Design review of a minibinder against thioredoxin

The target is thioredoxin from Mesoterricola.

Target sequence: MSTPFPAVDDATFREAVASGTTLVDVWAPWCGACRTLGATLQQLAPALDPALKVVQLDSEANPATAAALGVLALPTLLLFRDGALVGRRVGALGRQGILAFVAGD

Starting binder sequence: NLSAEEIEIEIRRNLIRINHELREAYARLGLSEEDAKELEERFAEDAQKLMAELRRSGRADPATIRREFRRLRRKYERLARRRARRRRRRRR

Modelled complex:
């Protein structure tokens, strides 16, 4: 049984990224490449640092947060450390790209 | 009907969707990385002009915003198809 990553919304986003290291998967229901990335993230979960939090943000449902984060295209991965945005990657990304991104490459 | 903040949010929501649809169209058409980047840069310039006009109008509702961005998308889909046609001709 797989456990989906927690969803964040306009109300919960700031607290969700406030401490620790958080990977934010910004997606939308009409985005096929986003669904593929999300599936890849689920398959990767056992290999990710257990201290890394992974959350998902539906940009259609939460447009204010997507706008505040400057998201202009999907899929987008954001990496936060203690509330500060430290990485941004736009576009489709496979297993190795995700691993490199969360490692800080 | 929309406040200035709501107009900005709606504009950005449409921009996210249109950027995604255009990137997919460029890939389907087989545009080179250089051609796709050029069209993306031109789209960004046109989108900024449209965003400024929508902000100034004060009467933009969600349907109007969507319609204007759809018109801009169609322009860039047409430009992309034209670029793809030129590549095919050169390969002959």
């Amino acid at each position: 049984m797989s456990t989906p990553f927690p969803a964040v919304d306009d109300a919960t986003f700031r607290e969700a990224v406030a401490s620790g290291t958080t990977l934010v998967d910004v997606w939308a229901p009409w985005c096929g490449a986003c669904r593929t990335l999300g599936a890849t993230l689920q398959q990767l979960a056992p290999a990710l640092d257990p201290a890394l939090k992974v959350v998902q943000l539906d940009s259609e449902a939460n447009p204010a947060t997507a706008a505040a984060l400057g998201v202009l295209a999907l899929p987008t991965l954001l990496l936060f450390r203690d509330g500060a945005l430290v990485g941004r990657r736009v576009g489709a990304l496979g297993r190795q790209g995700i691993l490199a991104f969360v490692a800080g490459d | 009907n929309l406040s200035a903040e709501e107009i900005e949010i709606e504009i950005r929501r449409n921009l996210i969707r249109i950027n995604h649809e255009l990137r997919e169209a460029y890939a389907r058409l087989g545009l080179s990385e250089e051609d796709a980047k050029e069209l993306e840069e031109r789209f960004a310039e046109d989108a900024q002009k449209l965003m400024a006009e929508l902000r100034r109008s004060g009467r933009a509702d969600p349907a109007t915003i969507r319609r204007e961005f759809r018109r801009l998308r169609r322009k860039y889909e047409r430009l992309a198809r034209r670029r793809a046609r030129r590549r095919r001709r050169r390969r002959r």

All structures here are models, and every binding outcome is a prediction drawn from them, not a measurement.

The first mutant changes R to W at position 12, R to Y at position 13 and R to V at position 17, all in the binder's first helix. Computed binding goes down. In the parent sequence, R12 rests on target A67, R13 lies against target E60 and P63 and hydrogen bonds to the E60 backbone, and R17 covers target W30. The mutant cannot be placed reliably, and no single change can be blamed.

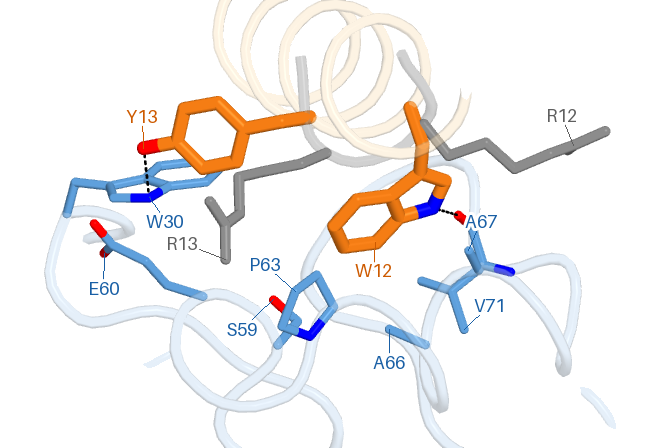
The changes R to W at position 12 and R to Y at position 13 near target W30, E60, P63 and A67, with old side chains gray, new ones orange and target residues blue. The close-ups each come from a single predicted structure, whose polar contacts are dashed; the discussion ignores those that don't recur across predictions.

Changing K to Q at position 37, in the second helix, leaves predicted binding about the same. Neither side chain keeps a steady contact with the target in this pose, so removing the charge probably has little to act on.

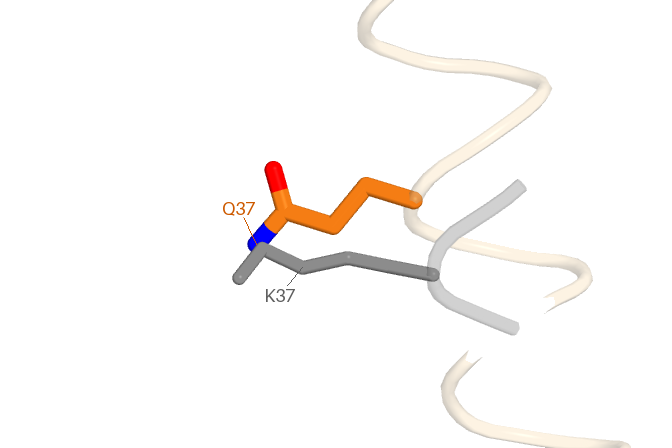
K to Q at position 37, with no target residue close enough to draw.

With N to G at position 19, in the first helix, computed binding is essentially unchanged. N19 hydrogen bonds to the backbone of target L72 and touches target A73, while glycine keeps neither contact. These contacts appear dispensable here.

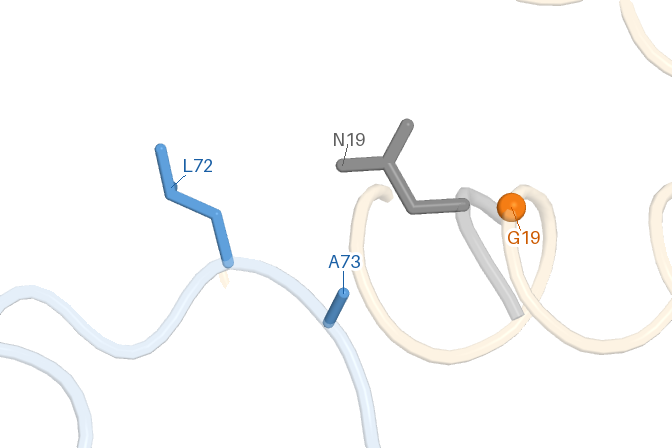
N to G at position 19, beside target L72 and A73.

On its own, R to Y at position 13 is predicted to weaken binding. The model no longer settles on a pose. Arginine's flexible chain lies along target P63 and donates a hydrogen bond to the backbone of the acidic target E60, an arrangement that a rigid, neutral ring probably cannot copy.

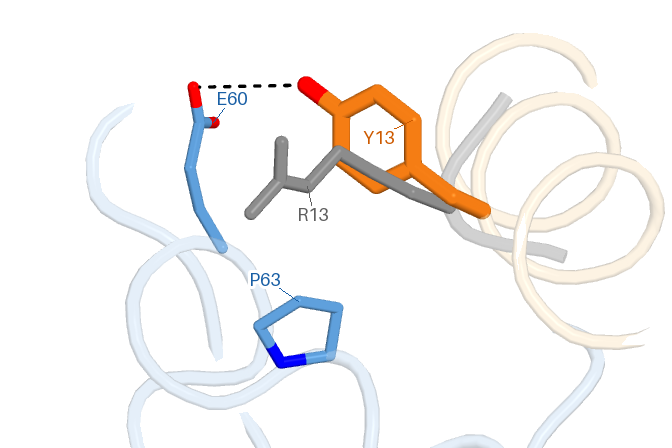
R to Y at position 13, beside target E60 and P63.

A mutant with R to K at position 23, in the first helix, performs on par with the parent sequence in silico. R23 only grazes target A73 and V90, and lysine makes no lasting contact. Binder R13 also stops resting against target E60, and binder L15 against target L72, at no evident cost.

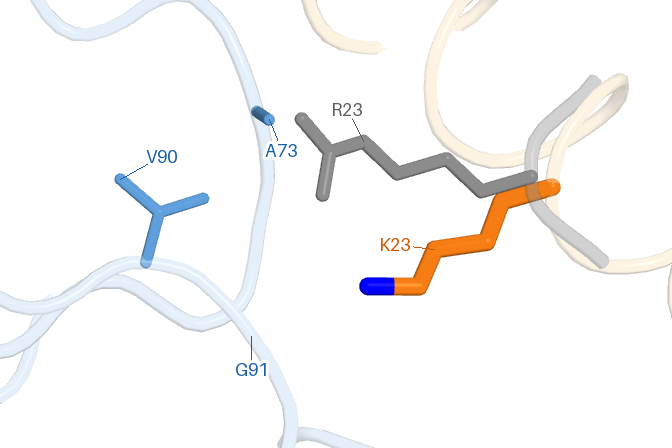
R to K at position 23, near target A73, V90 and G91.

The change I to Q at position 16, in the first helix, is expected to reduce affinity. I16 sits among target W30, V71, L72 and L74, and with glutamine no dependable complex emerges. A polar amide is likely a poor partner for this hydrophobic patch.

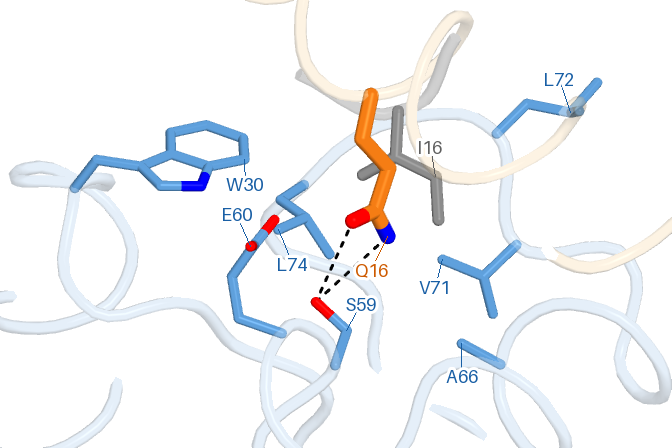
I to Q at position 16, among target W30, V71, L72 and L74.

The next mutant combines I to R at position 16, N to S at position 19 and R to Q at position 23. It underperforms in silico, and its placement is uncertain. Charge in the hydrophobic patch is the likeliest cause, since positions 19 and 23 have tolerated other changes, but the arginine is not tested alone.

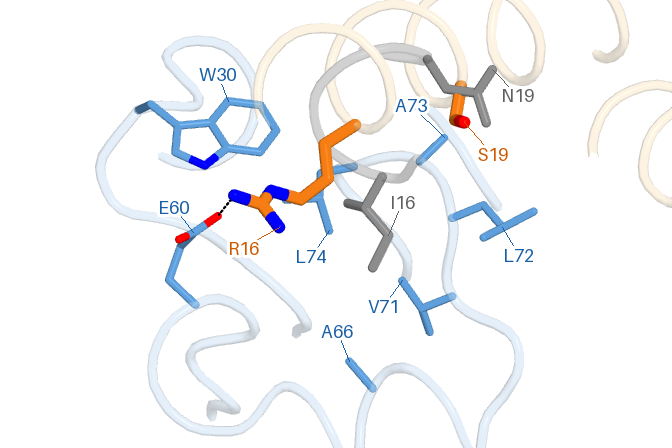
I to R at position 16 and N to S at position 19, near target W30, V71, L72, A73 and L74.

For I to M at position 16, computed binding falls. Methionine is nonpolar, yet it yields no convincing pose against the patch that isoleucine fills. Shape may therefore matter as well, with a compact, branched side chain fitting better than a long, flexible one.

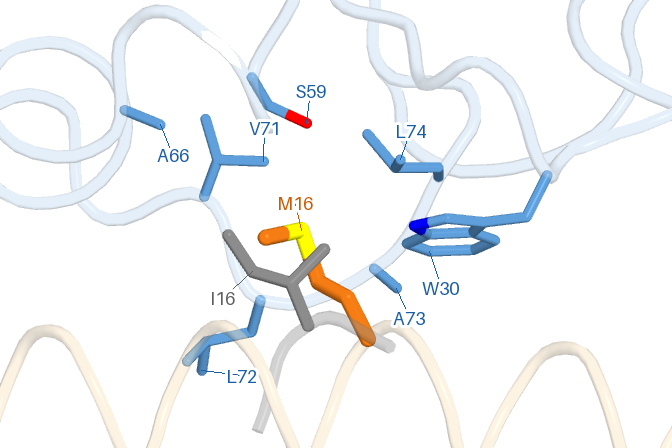
I to M at position 16, among target W30, V71, L72 and L74.

Changing R to L at position 17 is predicted to weaken binding. R17 lies against target W30, whereas the leucine mutant has no well-defined binding mode. Arginine can offer a tryptophan ring both a long aliphatic stem and a positive charge, which may be why a purely hydrophobic substitute falls short.

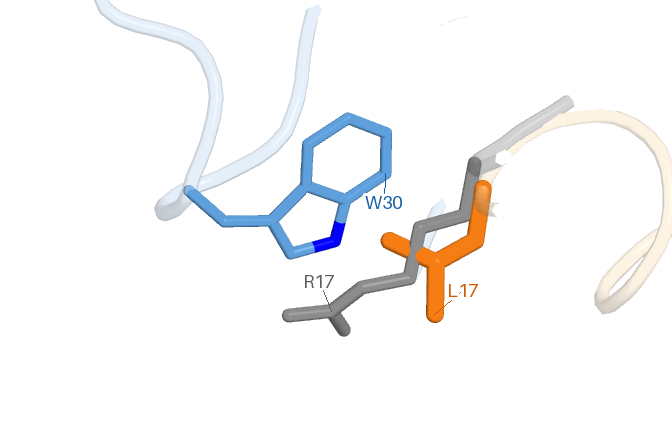
R to L at position 17, beside target W30.

Together, I to E at position 9, R to N at position 12 and R to L at position 17 are expected to reduce affinity. In the parent sequence, I9 on the first helix covers target P63 and A64, and R12 covers target A67. The mutant's pose is unresolved. Short polar groups may suit that nonpolar surface poorly, but L17 alone already lowers computed binding.

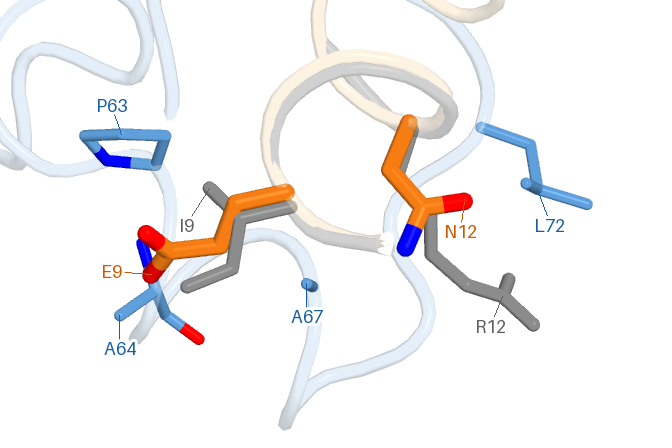
R to N at position 12 and I to E at position 9, laid onto the parent sequence's pose near target P63, A64, A67 and L72.

Another mutant carries R to E at position 13, L to Q at position 15 and R to N at position 17, all in the first helix. Computed binding goes down, with no trustworthy pose to inspect. The original residues meet target E60 and P63, L72, and W30, respectively. Repulsion between binder E13 and target E60 is plausible, though the effects cannot be separated.

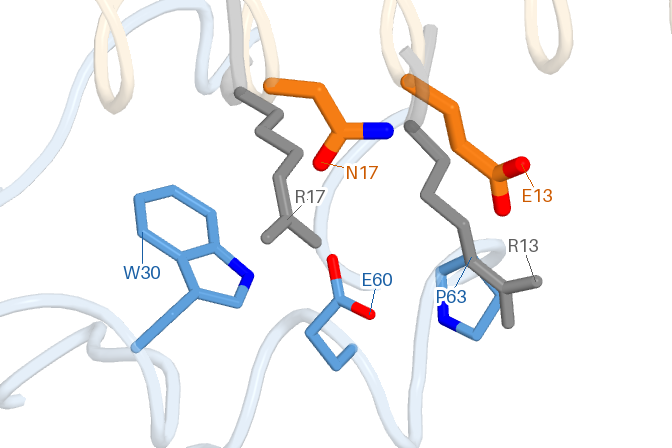
R to E at position 13 and R to N at position 17, near target W30, E60 and P63.

The combination of R to M at position 12, I to L at position 16 and N to S at position 19 is predicted to strengthen binding. M12 spreads over target P63, A66 and A67, where arginine reaches only A67. L16 keeps isoleucine's partners and adds target A73, while S19 preserves asparagine's hydrogen bond to the target L72 backbone and its contact with A73. Fuller nonpolar coverage may explain the gain, though the credit is shared. This mutant becomes the parent sequence.

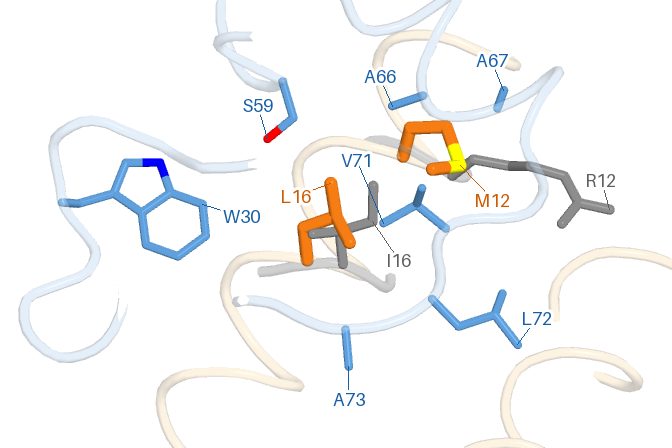
I to L at position 16 and R to M at position 12, near target W30, A66, A67, V71, L72 and A73.

With L to S at position 15, computed binding goes up sharply. Leucine simply leans on target L72, whereas serine keeps that contact and hydrogen bonds to its backbone. The pose shifts, and the second helix joins in: binder A47 meets target L72, and binder Q48 hydrogen bonds to the target G70 backbone. Binder I9 also gains contact with target A64. In exchange, binder R13 loses its hydrogen bond to target E60, and binder L16 and R17 lose touch with target V71 and W30, respectively. The smaller side chain may let target L72 settle between the helices. S15 is carried forward.

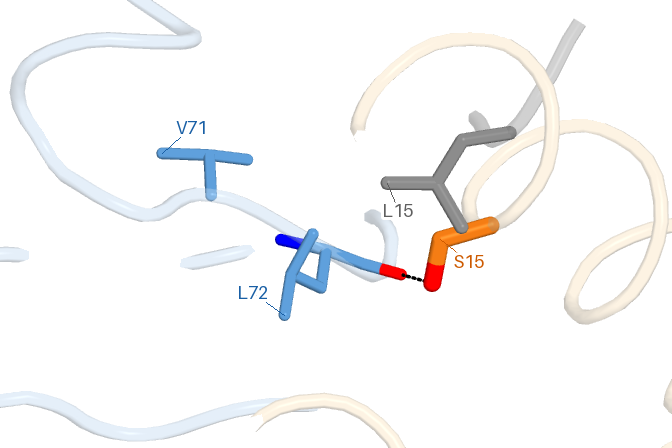
L to S at position 15, beside target V71 and L72.

The change K to Q at position 37, made on the new parent sequence, is expected to enhance affinity. K37 now brushes target A92 and L93. Glutamine hydrogen bonds to the backbone of target V90 and A92 and rests on G91, while binder E40 gains contact with V90. An amide can both donate and accept hydrogen bonds, which suits exposed backbone. The same change is neutral in the starting design, so its value probably depends on the shifted pose. Q37 is kept.

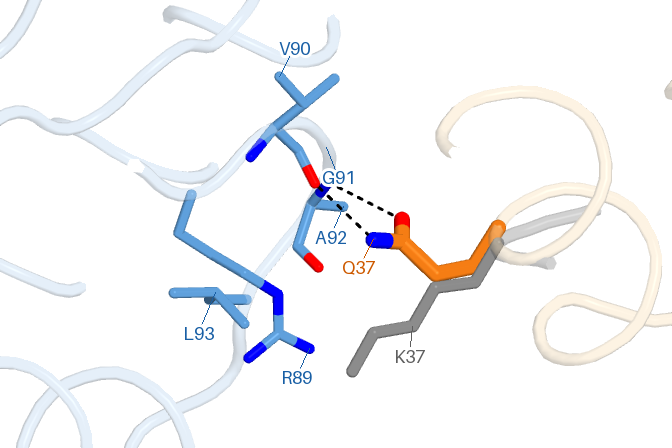
K to Q at position 37, beside target V90, G91, A92 and L93.

Changing S to N at position 3, in a loop near the binder's N terminus, makes no real difference to predicted binding. Neither residue engages the target, and S3 stays.

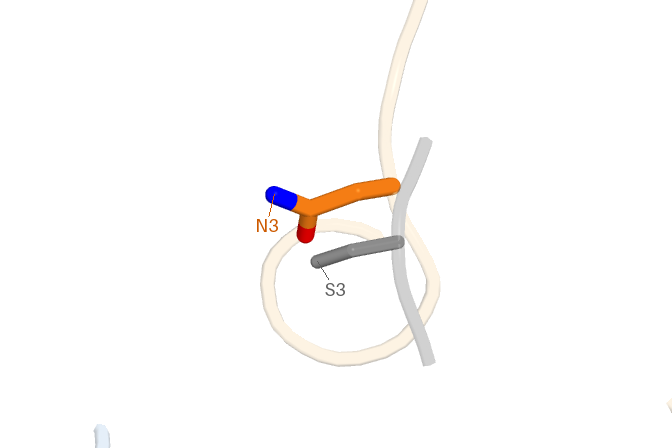
S to N at position 3, with no target residue close enough to draw.

A mutant with R to Y at position 23 and, in the second helix, E to M at position 40 and M to Q at position 51 outperforms the parent sequence in silico. R23 only skims target A92, whereas Y23 lies on target A33 and G91 and hydrogen bonds to the A92 backbone. M40 has less contact with target V90 than glutamate does, and Q51 rests on target L72 as methionine does. Binder S19 gains a hydrogen bond to the target L74 backbone, while binder Q48 loses its bond to target G70. A ring lying over small residues is an appealing explanation, but Y23 is not tested alone. All three changes are carried forward.

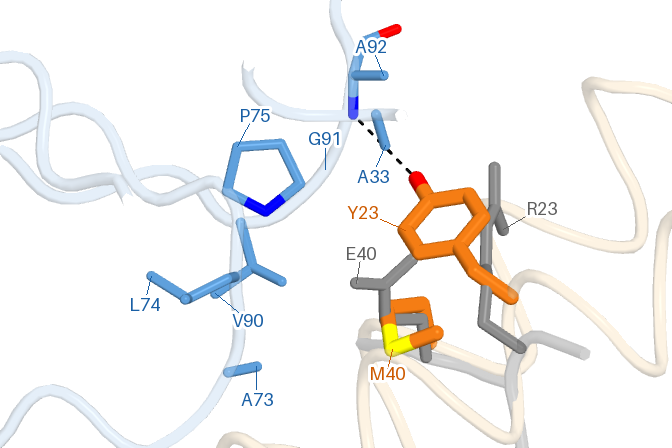
R to Y at position 23 and E to M at position 40, near target A33, V90, G91 and A92.

The next mutant has L to Y at position 16, S to M at position 19 and Q to L at position 48. Computed binding drops steeply. Y16 gains target S59 and a hydrogen bond to the V71 backbone but loses A73. M19 touches target W30, A73 and L74, giving up serine's hydrogen bond to L74. L48 sits more firmly on target L72 than glutamine does, and binder I11 also reaches L72, while binder Q37 loses its bond to target V90. The added contacts do not help, perhaps because larger side chains crowd the interface and cost backbone hydrogen bonds. The parent sequence stands.

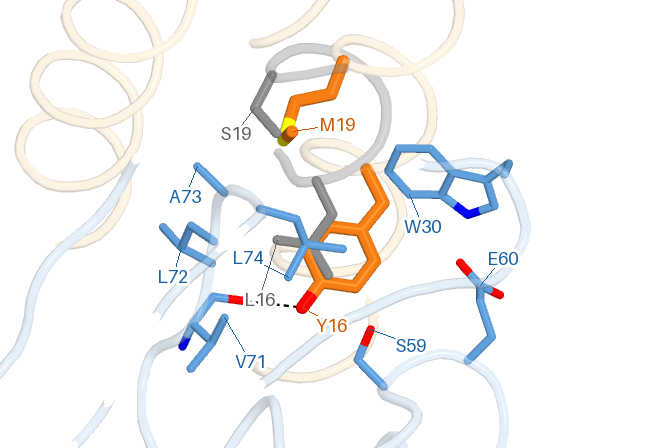
L to Y at position 16 and S to M at position 19, near target W30, S59, V71, L72, A73 and L74.

The best design overall is that parent sequence, with M12, S15, L16, S19, Y23, Q37, M40 and Q51 as its changed residues. It is predicted to bind far more strongly than the starting design. Its interface is modeled with confidence and again includes the binder contacts R13 to target E60, L16 to target V71 and R17 to target W30.

Final binder sequence: NLSAEEIEIEIMRNSLRISHELYEAYARLGLSEEDAQELMERFAEDAQKLQAELRRSGRADPATIRREFRRLRRKYERLARRRARRRRRRRR

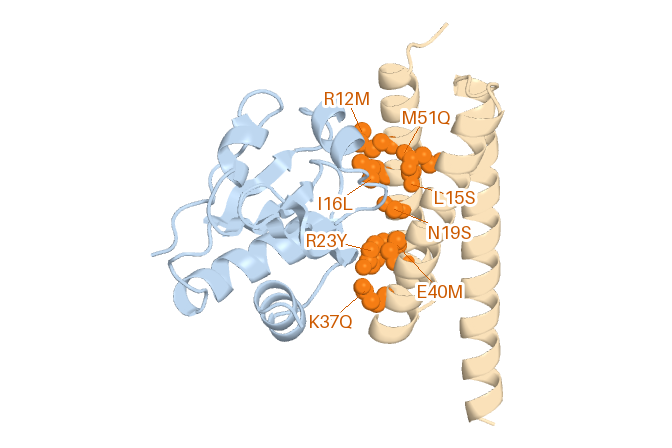
The final complex, with the target pale blue, the binder pale orange and the side chains that differ from the start as orange spheres.

For this target, the predictions favor a branched aliphatic residue at binder position 16, against target W30 and V71 to L74, and nonpolar side chains at binder positions 9 and 12, over target P63 to A67. They favor arginine at binder positions 13 and 17, facing target E60 and W30, and binder H20 stays on W30 as well, though it is never varied. Exposed target backbone is the other theme: binder S15 bonds to L72, S19 to L74, Y23 to A92 and Q37 to V90. Of these, S15 and Q37 are supported by single changes, with Q37 helping only after the pose shifts. Binder F43, A47 and Q51 complete the cover of target L72 and A73. The models argue against glutamine or methionine at binder position 16, tyrosine at 13 and leucine at 17 and, less certainly, against charge at 16 or added bulk at 16 and 19 together.